The target is bacterial phosphoribosylglycinamide formyltransferase: MLNLGFLSSHSGSNVQAIIDNVASGKLRANLCALVSNNSHAFVLERAKKANIPAFHISSHNYADPEKKIIEVFNEHNVNTVILAGYMKKVSADLIHNFSNRVLNIHPALLPKFGGEGMFGSNVHKAVIEAGEKTSGATIHLVTPNYDDGKILNQMTVPVLDNDTPETLAKRVLEIEHILYTDTLIKIANGEILIP

The starting binder is a nanobody: QVQLVESGGGSVQAGGSLRLSCAASGTISNIDGMGWFRQAPGKEREGVAALHTYRGYTYYADSVKGRFTVSLDNAKNTVYLQMNSLKPEDTALYYCAAVLEWLPDRLPEKDVDYWGQGTQVTVSA

Co-folded model of the target and the binder:
Amino acid sequence: MLNLGFLSSHSGSNVQAIIDNVASGKLRANLCALVSNNSHAFVLERAKKANIPAFHISSHNYADPEKKIIEVFNEHNVNTVILAGYMKKVSADLIHNFSNRVLNIHPALLPKFGGEGMFGSNVHKAVIEAGEKTSGATIHLVTPNYDDGKILNQMTVPVLDNDTPETLAKRVLEIEHILYTDTLIKIANGEILIP
Amino acid sequence: QVQLVESGGGSVQAGGSLRLSCAASGTISNIDGMGWFRQAPGKEREGVAALHTYRGYTYYADSVKGRFTVSLDNAKNTVYLQMNSLKPEDTALYYCAAVLEWLPDRLPEKDVDYWGQGTQVTVSA
């Protein structure tokens, strides 16, 4: 049984997609806790509306925010950590505390277009400038080196001749909302193996 | 505590260039962003440019886009501001700033956790 703990810094649309799929019965999982490093993040409102325990944990309210995240997730029986637009670095300590069951979504077809500086619209700009005909999103395990963990699942979208970074980002985001749930279903039924 | 020490200010004629440096020391592991604010005489302090220390995202005020470049040397914990094509209206006291929890789409003064002492930049016509 998946016991999900979320880390998210902003709006949390990927979190909302998972919430909706649990509510509809498409995904069988427990939504145990959500943490944001931003006290004004809209994702905190999404969690409260869905009756998910929601916490602001940052350097503004804790000397060691990551230790507090680990404590909160353990108190809420989290066994799988979901990164969804989380802008803070995640340490080896957090990853090891959750048995390497830490997942992230990246808005490109890794291993291409990953690494330093490759987040948000920068990814889509790079894809377009490279002349790629296909883009997409990737779910992968997180390691201390972040973008180089095991790839678990991918979905593709076309890159259109008249795309801007903004239009490509929107198209990729639509499949991101599907991809996380699809991946979690496959993990739960043993089709995708994680530690 | 974080200490920020600026250098590189000075006087230059319009069209010229300057490079500002800001070295960070102390308990710097939790710094999300580093950047630059400026305050011209009689005006409020405004955000100029910033860089997310881990993700590499940059912010630039509209008034400096294309002319200023922010960069970071992680080994030296030093942020730089390369200022090209300087104009008299760029004359200001430039402050280094560090942010513990930064959202990269804006750089509001109220979110700054640590300030440098400031370095003067004067651009003559």

The site consists mostly of target loops, which present hydrophobic and aromatic groups (Met87, Phe119, Tyr146) alongside polar and charged ones (Ser59, His60, Lys88, Glu116, Asp147). Residues are numbered sequentially along each chain, without an antibody numbering scheme. Every structure and effect described here is computed, and none has been confirmed by experiment. Each mutant is compared with its parent, the best design so far.

## Mutant 1: Y54L

Binder Tyr54 lies in CDR2, with unknown contacts because the starting design cannot be placed reliably on the target. Leucine is predicted to weaken binding and is dropped. The placement remains uncertain, so no contact explains the loss.

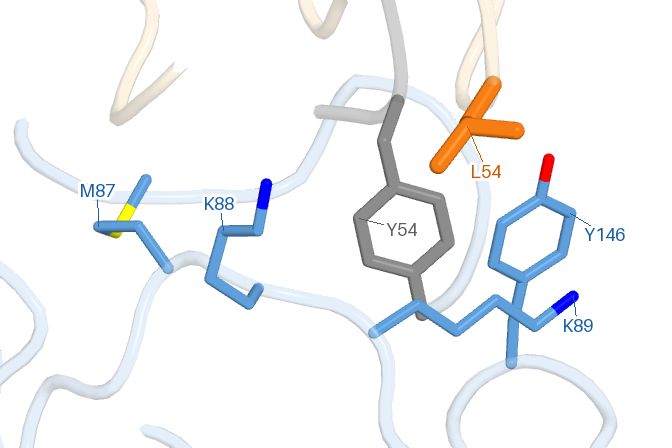
Y54L is shown with the old side chain in gray, the new one in orange, and target Met87, Lys88, Lys89 and Tyr146 in blue. Here and below, any dashes link polar atoms that lie close in one sampled model; the discussion ignores those that don't recur across predictions.

## Mutant 2: L100N

Binder Leu100 in CDR3, also without assignable contacts, becomes a polar asparagine. Predicted affinity decreases, and the parent stays. Again there is no dependable binding geometry to interpret.

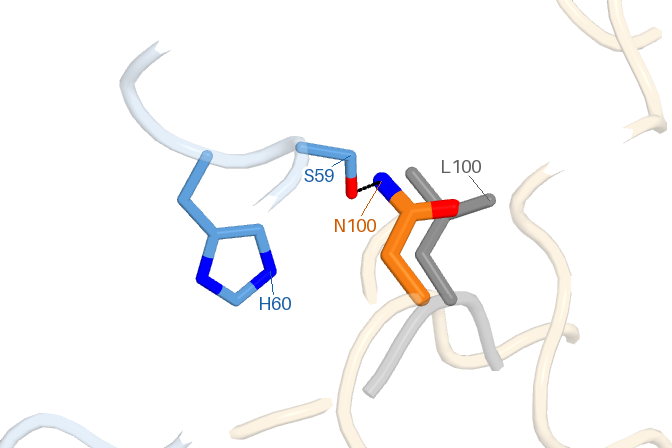
L100N appears with target Ser59 and His60.

## Mutant 3: H52Y

Tyrosine replaces binder His52, a CDR2 residue with no defined partners. The mutation is predicted to stabilize the complex greatly, and this mutant becomes the parent. The nanobody now settles into place, with its Tyr54 and Tyr57 against target Phe119. Tyr52 itself makes no lasting target contact, so the larger ring may act indirectly by shaping CDR2.

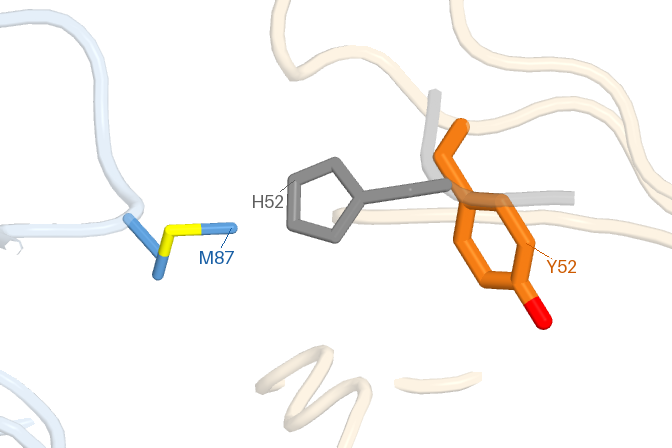
H52Y is shown beside target Met87.

## Mutant 4: Y57F

Binder Tyr57 in CDR2 rests against target Phe119, and phenylalanine removes its hydroxyl. Predicted affinity is essentially unchanged, so the parent is retained. Phe57 keeps the contact, while binder Leu100 picks up target Ser59. In this setting the ring appears sufficient.

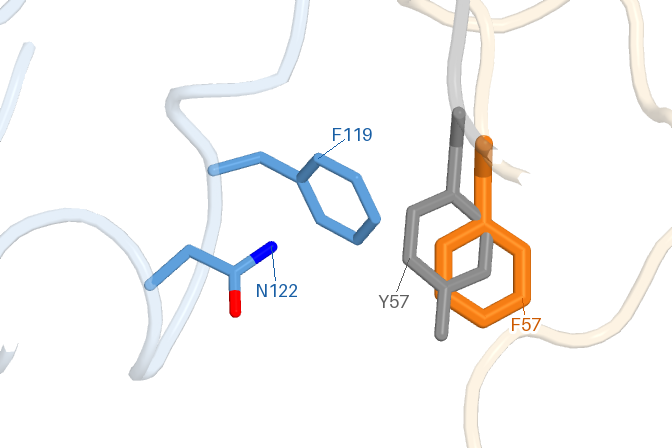
Y57F is drawn with target Phe119 and Asn122.

## Mutant 5: Y57E and L100N

These mutations replace binder Tyr57, which touches target Phe119, and binder Leu100, which touches target His60. The pair comes out far behind in the prediction and is discarded. The nanobody no longer has a reliable placement, plausibly because two packing side chains have become charged or polar, although their shares cannot be separated.

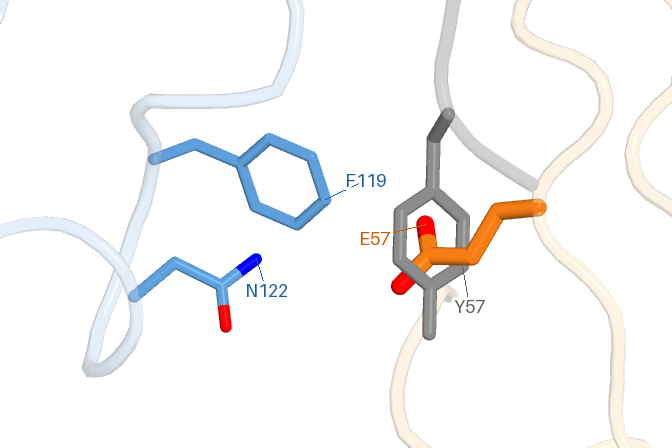
Y57E appears with target Phe119 and Asn122.

## Mutant 6: T53I

Binder Thr53 in CDR2 only grazes target Tyr146. Isoleucine is predicted to impair binding severely and is not kept. Ile53 finds no steady partner, and its neighbors shift: binder Tyr54 leaves target Met87 and Phe119, and binder Arg55 loses its hydrogen bond to the target Gly115 backbone. The bulkier side chain may distort the loop, at a cost that new contacts from binder Asp32 and Tyr52 do not repay.

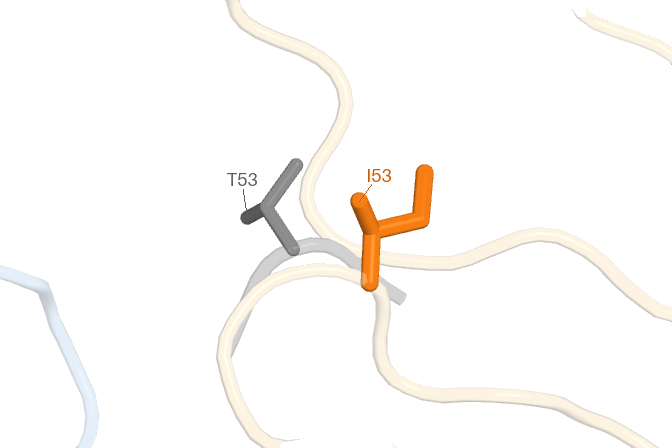
T53I is shown with no target residue close enough to draw.

## Mutant 7: D32S and P104E

Binder Asp32 in CDR1 forms a salt bridge with target Lys88, and binder Pro104 in CDR3 lies against target His10. Replacing both is predicted to strengthen binding, giving a new parent. Neither new residue holds a target contact, and binder Asp105 loses its hydrogen bond to target His10. However, binder Tyr54 gains a hydrogen bond to the target Tyr86 backbone, and binder Leu100 reaches target Ser59. The loops may be seated better, but neither mutation can be credited alone.

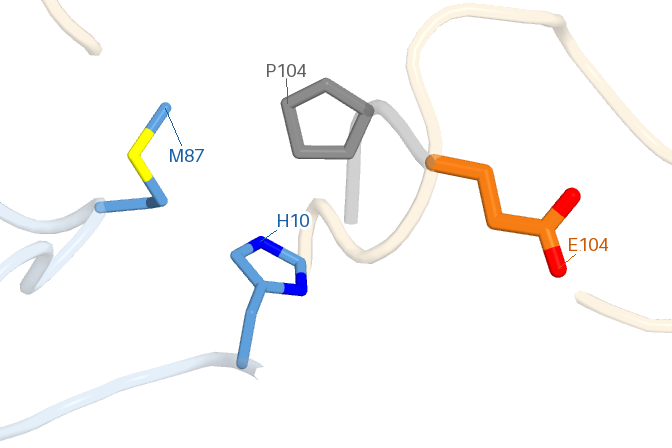
P104E is drawn with target His10 and Met87.

## Mutant 8: Y54F and P108V

Besides bonding to the target Tyr86 backbone, binder Tyr54 touches target Met87, Lys88, Phe119 and Tyr146. Binder Pro108 in CDR3 has no regular partner. With both mutations, predicted affinity increases, and both are carried forward.

Phe54 sits against target Lys88, Lys89 and Tyr146, while Val108 makes no lasting contact. Binder Tyr52 now meets target Phe119 and binder Tyr57 meets target Asn122, although binder Arg55 gives up contacts with target Gly115, Glu116 and Tyr146. Losing the hydroxyl may let the CDR2 rings repack, but P108V could also contribute.

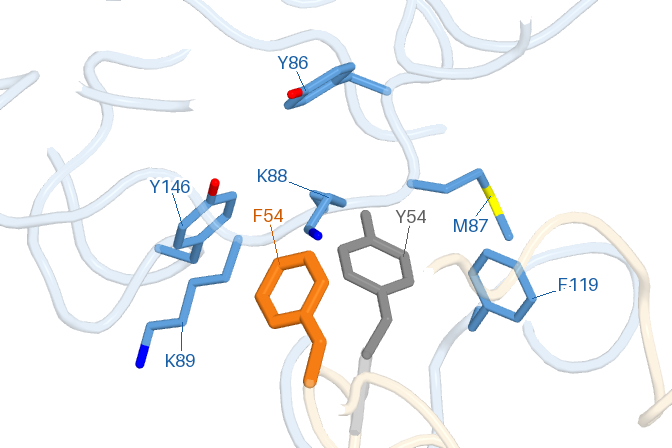
Y54F appears among target Tyr86, Met87, Lys88, Lys89, Phe119 and Tyr146.

## Mutant 9: V99I

Binder Val99 in CDR3 does not consistently touch the target. The slightly larger isoleucine is predicted to destabilize the complex, so valine stays. Ile99 also lacks a partner, but binder Tyr52 stops packing against target Met87, suggesting that the added bulk is felt indirectly.

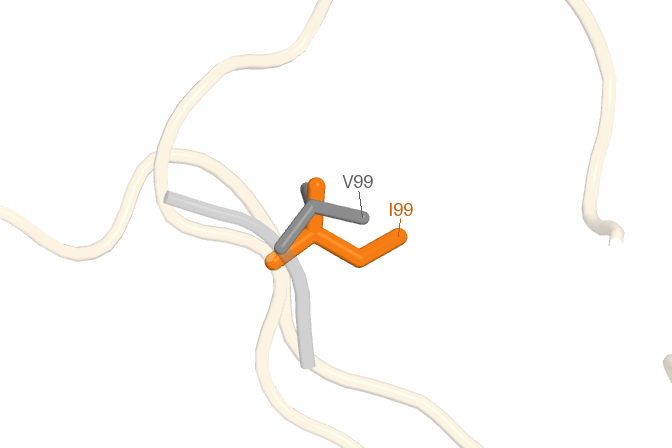
V99I is shown with no target residue within drawing range.

## Mutant 10: Y52H

Binder Tyr52 now hydrogen-bonds to the target Met87 backbone and lies against target Met87 and Phe119. When histidine is restored, predicted affinity decreases sharply, and the parent stands. His52 preserves the Met87 interactions, but neither it nor binder Tyr57 reaches target Phe119. The larger ring probably supports aromatic packing that the hydrogen bond cannot replace.

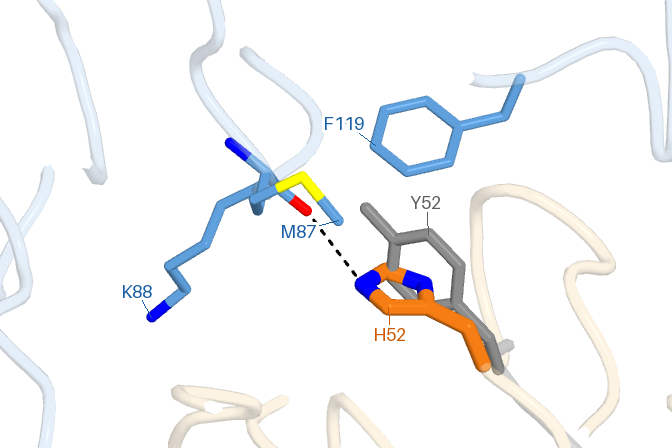
Y52H is drawn with target Met87, Lys88 and Phe119.

## Mutant 11: G56R and Y57F

The backbone of binder Gly56 in CDR2 hydrogen-bonds to target Glu116, while binder Tyr57 touches target Phe119 and Asn122. The double mutant comes out behind in the prediction and is set aside. Arg56 forms a salt bridge with target Glu116, but Phe57 keeps only target Asn122, and binder Tyr52 loses target Met87 and Phe119. Binder Phe54 and Trp102 add contacts on that patch, apparently without making up the difference.

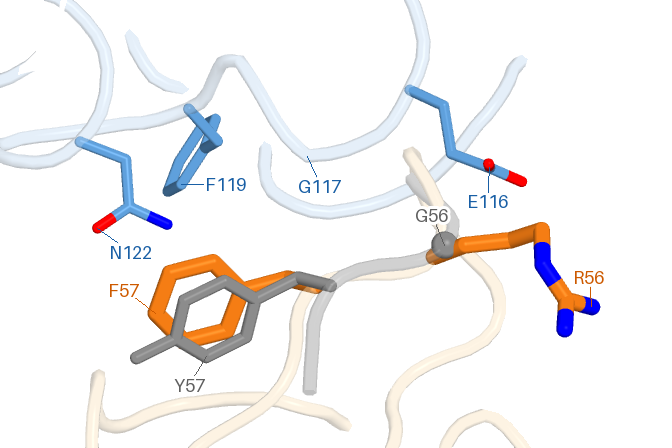
G56R and Y57F appear with target Glu116, Gly117, Phe119 and Asn122.

## Mutant 12: Y52H and G56R

Here binder Tyr52, which contacts target Met87 and Phe119, changes along with binder Gly56, the partner of target Glu116. The combination is predicted to weaken binding and is dropped. His52 holds target Met87 and Arg56 pairs with target Glu116, but binder positions 52 and 57 lose target Phe119. Binder Arg55 also loses its salt bridge to target Asp147. The setback is smaller than with Y52H alone, so arginine may partly compensate.

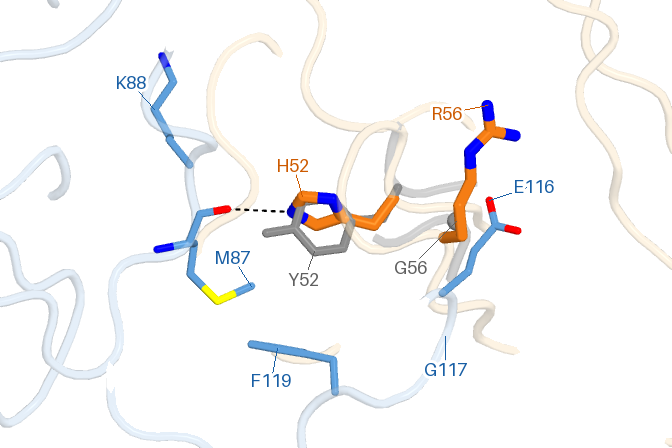
Y52H and G56R are shown with target Met87, Lys88, Glu116, Gly117 and Phe119.

## Mutant 13: Y57F and V99I

Binder Tyr57 lies against target Phe119 and Asn122, whereas binder Val99 has no steady partner. Changing both is predicted to impair binding, and neither mutation is kept. Phe57 retains only target Asn122, and Ile99 gains no contact. Given its effect alone, V99I could account for the decline.

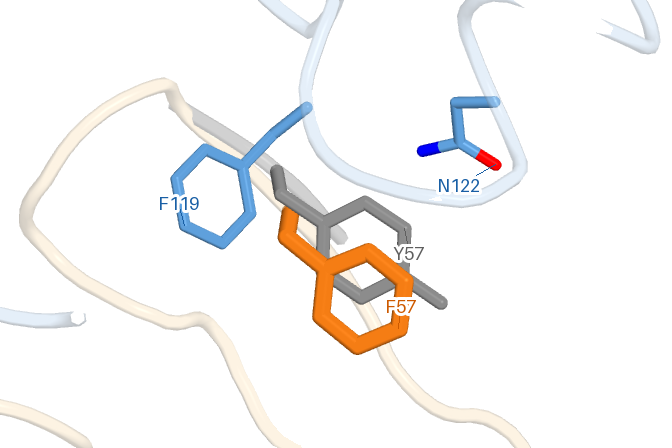
Y57F is shown near target Phe119 and Asn122.

## Mutant 14: Y52H and Y57F

Binder Tyr52 and Tyr57 share target Phe119 and also touch target Met87 and Asn122, respectively. Predicted affinity decreases when both are replaced, leaving the parent in place. His52 keeps just the hydrogen bond to the target Met87 backbone, while Phe57 covers target Met87 and Phe119. That packing may explain why the loss is milder than with Y52H alone.

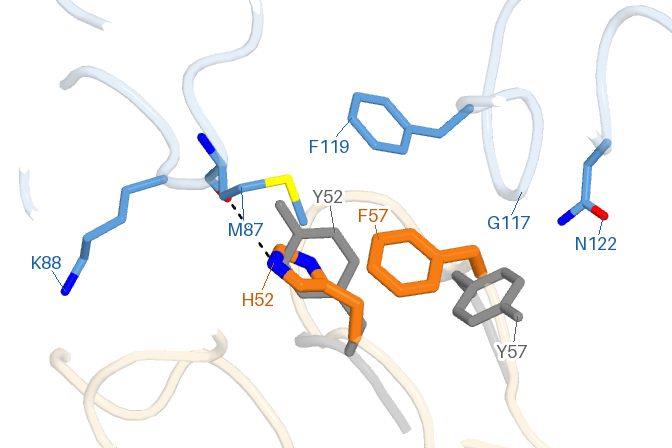
Y52H and Y57F are drawn with target Met87, Lys88, Gly117, Phe119 and Asn122.

## Mutant 15: F54S

Binder Phe54, nestled against target Lys88, Lys89 and Tyr146, becomes a small polar serine. This is predicted to destabilize the complex greatly and is rejected. No reliable placement remains, suggesting that the ring anchors CDR2 against the target's tyrosine and the hydrocarbon portions of its lysines.

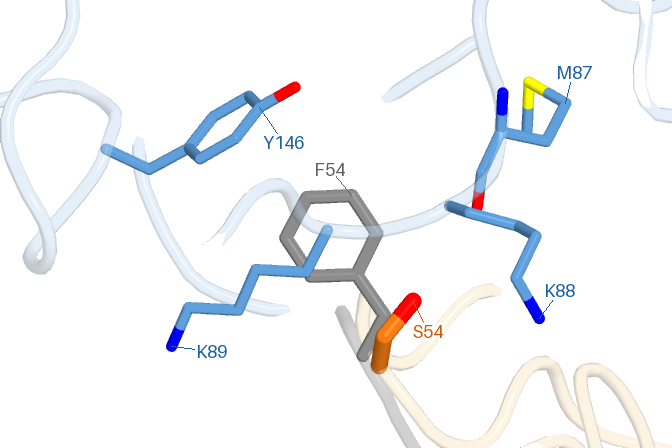
F54S appears with target Met87, Lys88, Lys89 and Tyr146.

## The resulting design

The best design is mutant 8, which carries D32S, H52Y, Y54F, P104E and P108V: QVQLVESGGGSVQAGGSLRLSCAASGTISNISGMGWFRQAPGKEREGVAALYTFRGYTYYADSVKGRFTVSLDNAKNTVYLQMNSLKPEDTALYYCAAVLEWLEDRLVEKDVDYWGQGTQVTVSA

It comes out far ahead of the starting nanobody in the prediction, and its interface is modelled with confidence.

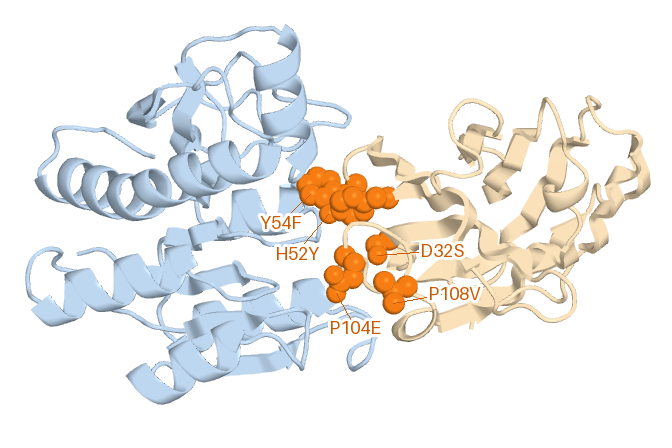
The whole complex shows the target in pale blue and the binder in pale orange, with side chains that differ from the start as orange spheres.

The predictions favor an aromatic CDR2 on the binder: tyrosine at 52 for target Met87 and Phe119, phenylalanine at 54 for target Lys88, Lys89 and Tyr146, and a ring at 57 for target Phe119 and Asn122. Between them, binder Arg55 pairs with target Asp147, and binder Gly56 offers its backbone to target Glu116.

In CDR3, the predictions favor a hydrophobic Leu100 against target Ser59 and His60. Binder Glu101 adds hydrogen bonds and a salt bridge to target Lys88, and binder Asn30, Leu103 and Asp113 supply further contacts, though these positions were not varied.

The changes to avoid, by the same predictions, are histidine at binder position 52, nonaromatic residues at 54, asparagine at 100, and extra bulk at 53 or 99, where even side chains with little target contact appear to disturb the rings that carry the interface.